# Mutating a minibinder against a JAB domain-containing protein

The target was a JAB domain-containing protein from Betaproteobacteria.

Target sequence: MPFVTEWSTTDKRNLVIFAPDVLRVFKNYRQRFFWQPESGGILLGRRRGKHLEIMLATEPSHKDSRSAFSFVREADGHADLAEQAWRQGDKQIDYLGEWHTHPQRVPTPSAIDRHEWGKLILHRSKLTPILVVVVGTKSIHAELISGVQDKVLLPVGRAQ

Starting binder: MPRAEFQGLVADYIRANRITTKRDKIAFLKYQILITRDDEADEDFKANTVSNLRYAIAQVRAQ

Structure prediction before any mutation:
């Protein structure tokens, strides 16, 4: 089930909904071959209690530093895209997390990914988890991180 | 892509991602063959890519 809209934690306490446009961005920027540039950006949308509605994935900016094995997000480029989304009439759009690509069918977070994600949560409340997404060529790894309890997400509708 | 250029890309990626053992290097390269065969790219491109990956596997085994 590579790119589906509804995801939840195994305890079903946290639901994540990806808008179709977000899934389109993930598909368009897949790192199909290992030598192609890694892509990434931020995830924007709404918090609804413990649930997340992911409405926008920012696309790689020409200002970003990209190679086959790294992606360094340039904050200005992604901030401009976030402001544009806010102006389009959804004033409750928040930063919800980050995404990047791996040249893997079923992506797995790297030790480097885990280290960088640890930095993200140092500046945030433990009660306000963020979403991290690794986009593979055929599927997605999605995880809510807080530094207390990280929770992998599964597609809704898989057998339980 | 020319063979020498491709082998350089393989070496760079392996180093950057800290793929250190022969076993893990070969597993990575075999996985890239799978990805390449699954892709919708042109068949001549895919054949060249698989050829370069097989060459890289042979080089790792010879180390």
């Amino acid at each position: 089930m590579p790119f589906v809209t509804e995801w939840s934690t195994t305890d079903k306490r946290n639901l994540v909904i990806f808008a179709p446009d977000v899934l389109r961005v993930f598909k368009n920027y897949r790192q199909r071959f290992f030598w192609q540039p890694e892509s990434g950006g931020i995830l924007l949308g709404r918090r609804r209690g413990k649930h997340l509605e992911i409405m926008l994935a920012t696309e790689p900016s020409h200002k970003d530093s990209r190679s086959a094995f790294s992606f360094v997000r340039e904050a200005d480029g992604h901030a401009d895209l976030a402001e544009q989304a806010w102006r389009q009439g959804d004033k409750q759009i928040d930063y919800l997390g980050e995404w990047h690509t791996h040249p893997q069918r079923v992506p797995t977070p790297s030790a480097i990914d885990r280290h960088e994600w640890g930095k993200l949560i140092l500046h945030r409340s433990k009660l306000t988890p963020i979403l991290v997404v690794v986009v593979g060529t055929k599927s997605i790894h999605a995880e809510l991180i807080s530094g207390v309890q990280d929770k992998v997400l599964l597609p809704v509708g898989r057998a339980q | 892509m020319p063979r020498a250029e491709f082998q350089g890309l393989v070496a760079d990626y392996i180093r950057a991602n800290r793929i250190t053992t022969k076993r893990d290097k070969i597993a990575f390269l075999k996985y890239q063959i799978l990805i390449t065969r699954d892709d919708e790219a042109d068949e001549d491109f895919k054949a060249n890519t698989v050829s370069n990956l097989r060459y890289a596997i042979a080089q790792v085994r010879a180390q």

None of these binders was made or assayed, so all structures and binding effects are predictions.

## Helix 1 and the target's aromatic loops

The first mutant carried L9->H, D12->N and A58->S. Binder L9, in helix 1, lay against target W35, while D12 and A58 had no lasting target contact. Computed binding went up, and this became the parent sequence. H9 reached both target F34 and W35, while N12 and S58 stayed off the interface. A flat ring may suit those aromatics, although H9 was not tested alone.

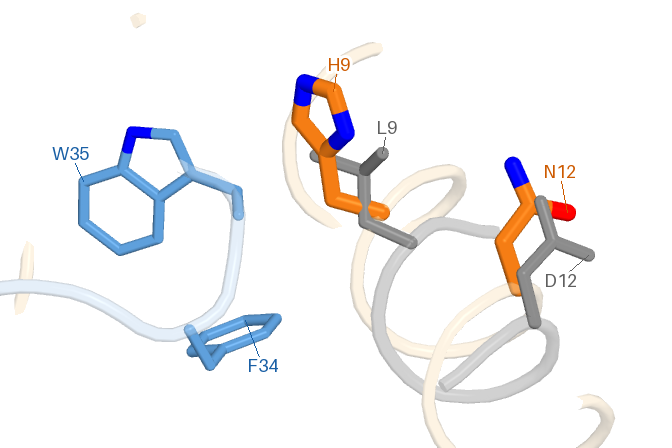
L9->H and D12->N with target F34 and W35; old side chains are gray, new ones orange and target residues blue. Only one of the repeated predictions is pictured each time, with dashes for its possible hydrogen bonds; a bond that most other predictions lack is treated as absent in the text.

Next came A16->S, Y31->R and F45->H, one per helix. A16 had touched target F69, Y31 had met target Q104 and hydrogen-bonded to the R105 backbone, and F45 had rested on target F33 and W35. Computed binding fell sharply, and the binder could not be reliably placed. Possibly R31 repelled target R105, or H45 covered the aromatics poorly.

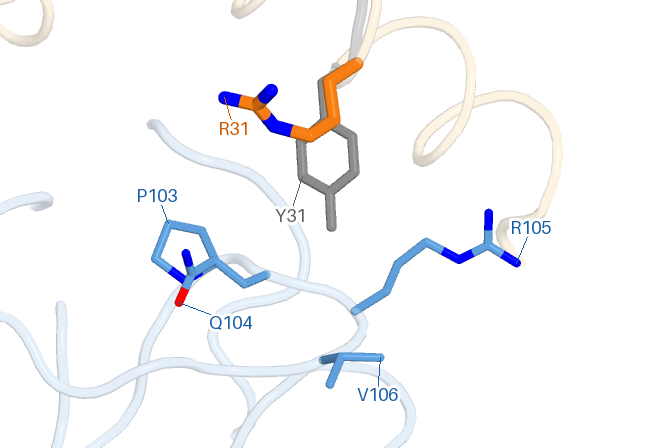
Y31->R, overlaid on the parent's pose, with target P103, Q104, R105 and V106.

N17->L in helix 1 and A41->F in a loop replaced residues that only grazed target F69 and R32, respectively. Computed binding went far down, leaving no dependable binding mode. Such marginal contacts do not explain the loss.

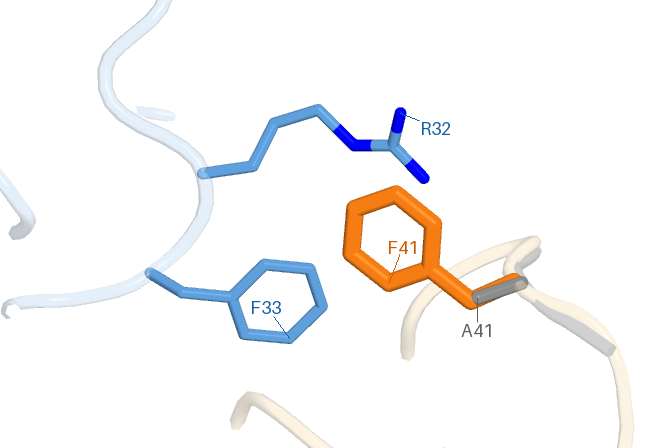
A41->F, overlaid on the parent's pose, with target R32 and F33.

Y13->K, N17->R and F45->L followed. Y13 had spanned target F34, A68, F69 and P103, N17 had brushed target F69, and F45 had covered target F33 and W35. There was a large drop in computed binding. The complex became uncertain, plausibly because two broad rings were removed from a largely hydrophobic contact.

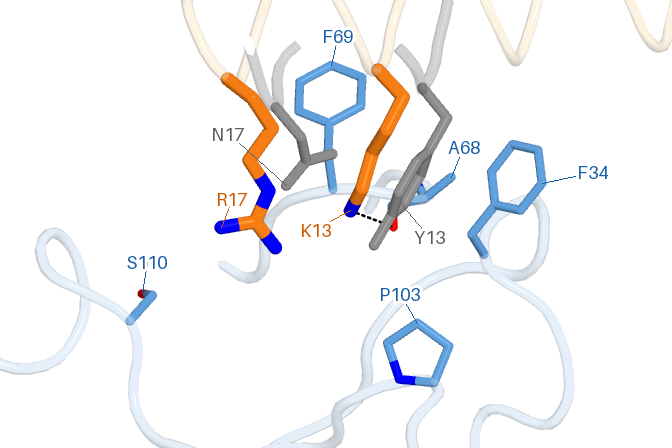
Y13->K and N17->R with target F34, A68, F69 and P103.

H9->L restored the original leucine, alongside T49->Y in helix 3. H9 had touched target F34 and W35, and T49 only the latter. Computed binding went down steeply, with no clear placement. Since the starting binder had docked with L9, suspicion fell mainly on the tyrosine, which may have crowded target W35.

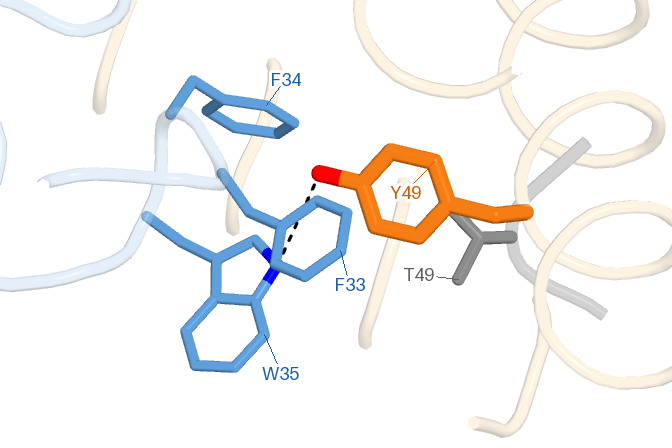
T49->Y with target F33, F34 and W35.

## Around target R105 and the F33 to W35 stretch

In helix 2, I35->F was paired with D38->E. I35 had skimmed target R32, P103 and R105, and D38 had formed a salt bridge with that last arginine. Computed binding went down. F35 leaned on target R105, but E38 found no steady partner and binder Y31 lost its backbone hydrogen bond. Keeping the negative charge was evidently not enough to keep the bridge.

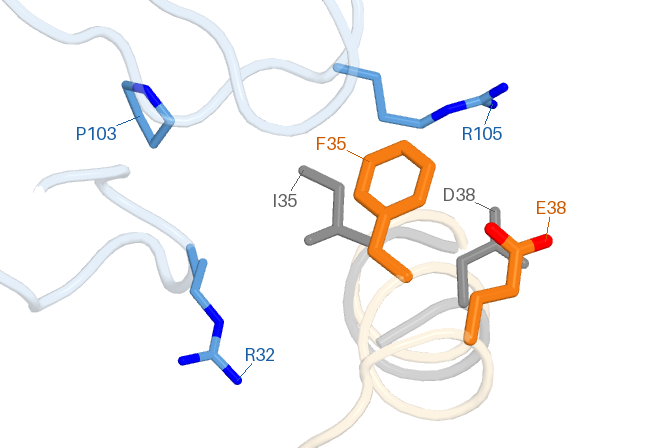
I35->F and D38->E with target R32, P103 and R105.

F6->V and F45->M replaced two rings flanking target W35, with F6 also touching target F34 and F45 touching target F33. Computed binding dropped a long way. No trustworthy complex emerged, suggesting that these aliphatic side chains could not jointly replace the aromatic packing.

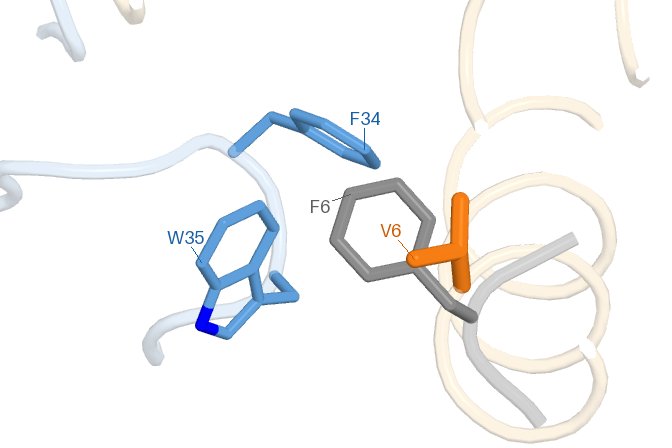
F6->V with target F34 and W35.

Another mutant combined V10->I, D38->E and F45->W. V10 had sat against target F34, D38 had paired with target R105, and F45 had contacted target F33 and W35. Down went computed binding, by a wide margin, and the binder's position became unclear. The changes were chemically conservative, but each added bulk that a snug interface might not accept.

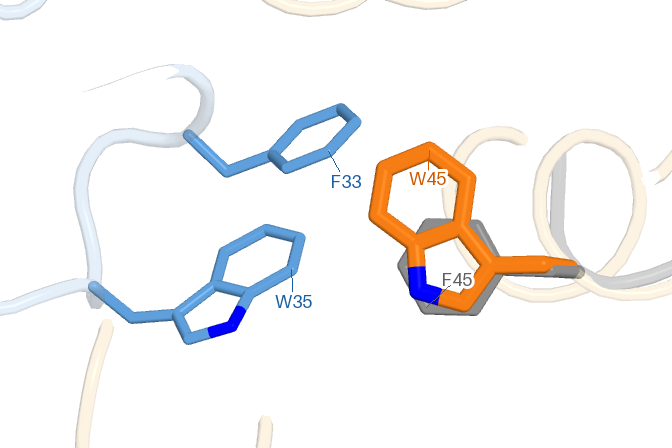
F45->W, overlaid on the parent's pose, with target F33 and W35.

F6->L and A41->Q changed the helix 1 ring on target F34 and W35 and the loop alanine near target R32. Computed binding declined. L6 kept both partners and Q41 reached target F33, so the contacts gave no obvious cause, though leucine may offer aromatics a poorer surface than phenylalanine.

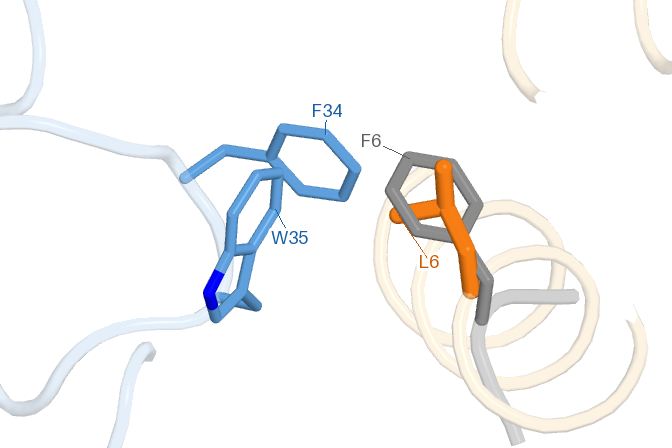
F6->L with target F34 and W35.

H9->N, Q32->I and D39->W came together. H9 and Q32 had both contacted target F34, H9 also meeting target W35, while loop residue D39 had salt-bridged target R32 and touched target F33. Computed binding fell heavily, with no settled arrangement. Losing the histidine ring, the glutamine amide or the charge pair could each have contributed.

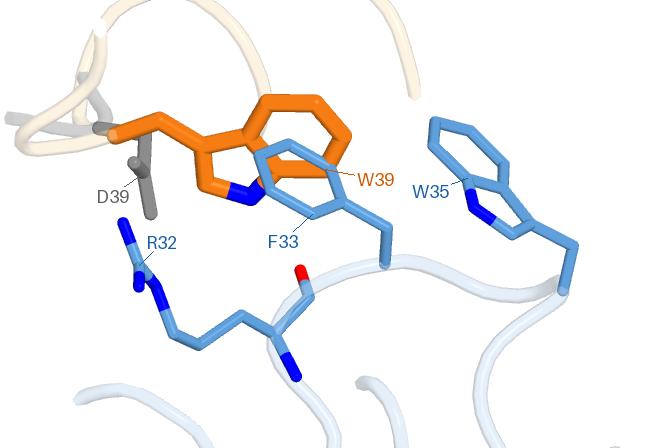
D39->W, overlaid on the parent's pose, with target R32, F33 and W35.

F6->V returned, now with L53->V in helix 3. F6 had lain on target F34 and W35, whereas L53 scarcely reached target F34. Computed binding went down, and the docking was unreliable. Both valine and leucine at position 6 had now accompanied losses, hinting that the ring mattered.

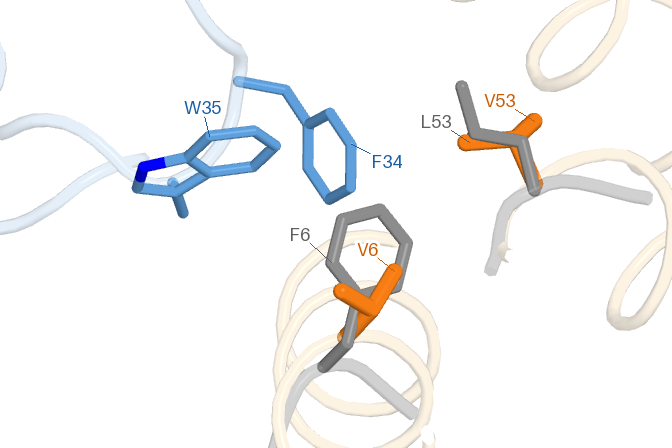
F6->V and L53->V with target F34 and W35.

## Helix 2 and the target's P103 to R105 loop

L34->D and D38->Y altered two neighbors of target R105, which L34 had touched lightly and D38 had held by a salt bridge. The result was lower computed binding. Y38 lay against the arginine, but D34 made no stable contact, so the relocated acid apparently failed to replace the bridge.

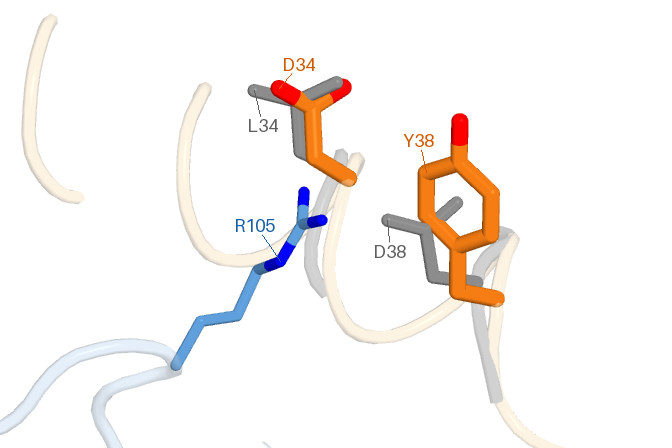
D38->Y and L34->D with target R105.

Also in helix 2 were F28->L, I35->E and T36->W. F28 had pressed on target F34, I35 had bordered target R32, P103 and R105, and T36 had met target F33. Computed binding sank far below that of the parent sequence, without a credible complex. Lost ring packing, a partly buried acid or tryptophan's bulk were all possible causes.

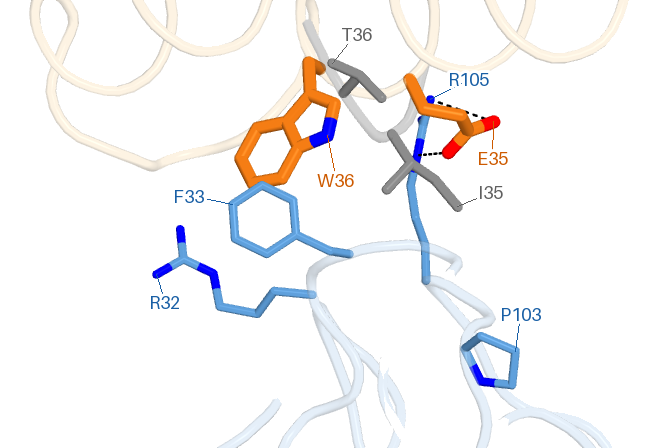
I35->E and T36->W with target R32, F33, P103 and R105.

I14->F and Y31->E changed a helix 1 residue with no regular target contact and the tyrosine touching target Q104 and the R105 backbone. Computed binding went up sharply, making this the new parent sequence. E31 kept the backbone hydrogen bond and also packed against and salt-bridged target R105. Binder Q32 gained a hydrogen bond to the target P103 backbone, and I35 settled onto target P103 and T137, although D38 lost its bridge and T36 left target F33. Glutamate's charge and reach probably suited the arginine, but F14, still off the interface, may have helped through the fold.

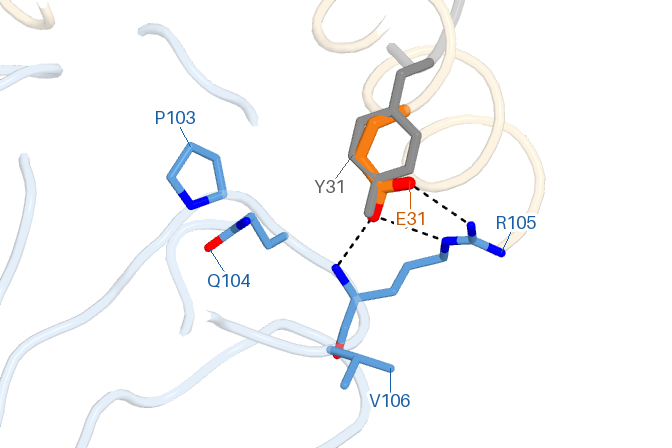
Y31->E with target P103, Q104, R105 and V106.

On that background, E31->K reversed the charge facing target R105, and L53->F enlarged a residue at the edge of target F34. Computed binding plunged, and no placement was convincing. Repulsion from the arginine would fit both this result and the earlier Y31->R mutant, though neither mutation was isolated.

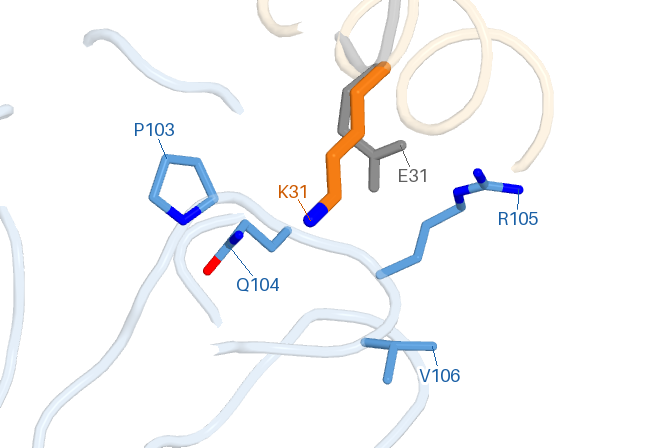
E31->K, overlaid on the parent's pose, with target P103, Q104, R105 and V106.

## Helix 3, the preceding loop and the rim

F6->M and L53->P replaced the ring on target F34 and W35 and the leucine just reaching target F34. Computed binding went down substantially. M6 kept both partners and P53 had none, while binder F45 and T49 lost target W35 and D39 stopped packing against target F33. Proline, lacking a backbone NH, probably distorted helix 3.

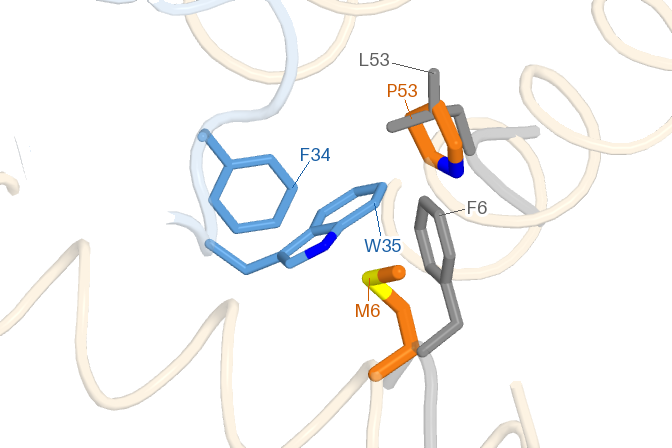
F6->M and L53->P with target F34 and W35.

E31->N and D39->W removed the acids paired with target R105 and R32, respectively. Computed binding decreased. N31 only skirted target P103 to R105, and binder I35 lost target P103. Yet W39 spread over target R30, R32, F33 and T137, both it and binder E40 hydrogen-bonded to target R32, and binder T36 and D38 regained their earlier contacts. These additions seemingly could not repay what the acids had provided.

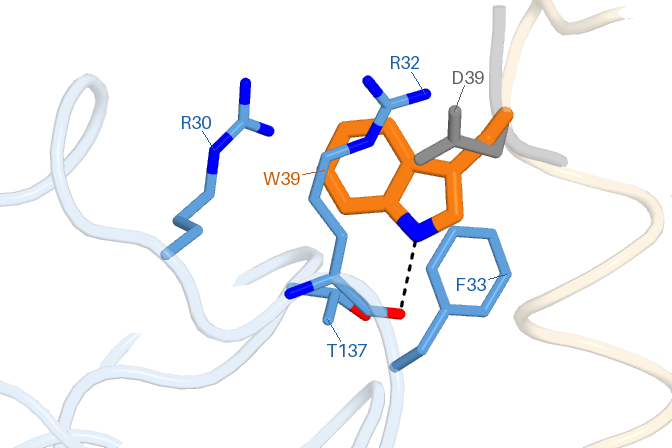
D39->W with target R30, R32, F33 and T137.

A16->E and R54->E replaced the alanine on target F69 and a helix 3 arginine with no persistent target contact. Computed binding was essentially unchanged, and the parent sequence was kept. E16 merely brushed target I112 and E54 stayed clear, suggesting that the alanine's contact was dispensable.

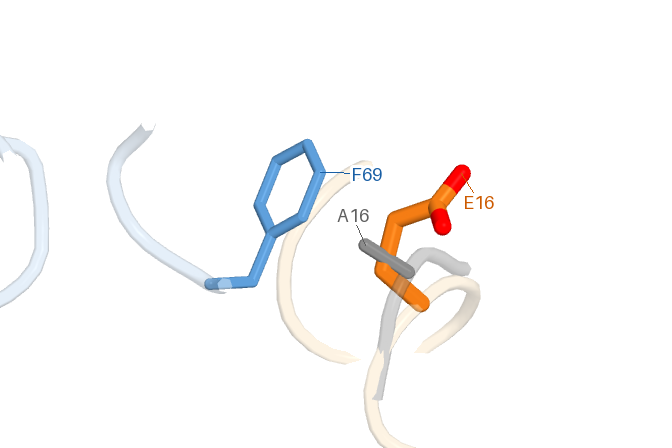
A16->E with target F69.

## The interface as a whole

The best design carried L9->H, D12->N, I14->F, Y31->E and A58->S. Its computed binding was far above that of the start, and its interface was predicted with confidence.

Final binder: MPRAEFQGHVANYFRANRITTKRDKIAFLKEQILITRDDEADEDFKANTVSNLRYAISQVRAQ

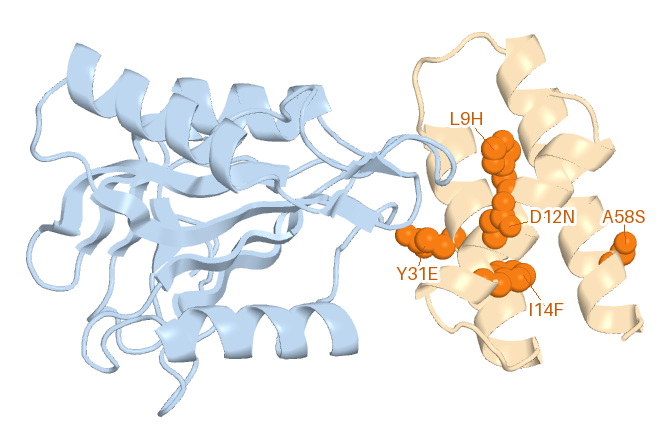
The final complex, with the target pale blue, the binder pale orange and side chains differing from the start as orange spheres.

The predictions favored a binder that enclosed target F33, F34 and W35, using rings at binder positions 6, 9, 13, 28 and 45 and compact side chains at 10 and 49. They also favored acids facing the target's arginines, with binder E31 on target R105 and binder D39 on target R32. Binder Q32 supplied an amide for the target P103 backbone, and I35 added aliphatic packing beside it.

Because mutations always came in groups, these single-position preferences remain inferences. With that caveat, the predictions favored avoiding positive charge at binder position 31, ring removal at 6, 13, 28 or 45, extra bulk at 45 or 49, and proline within helix 3.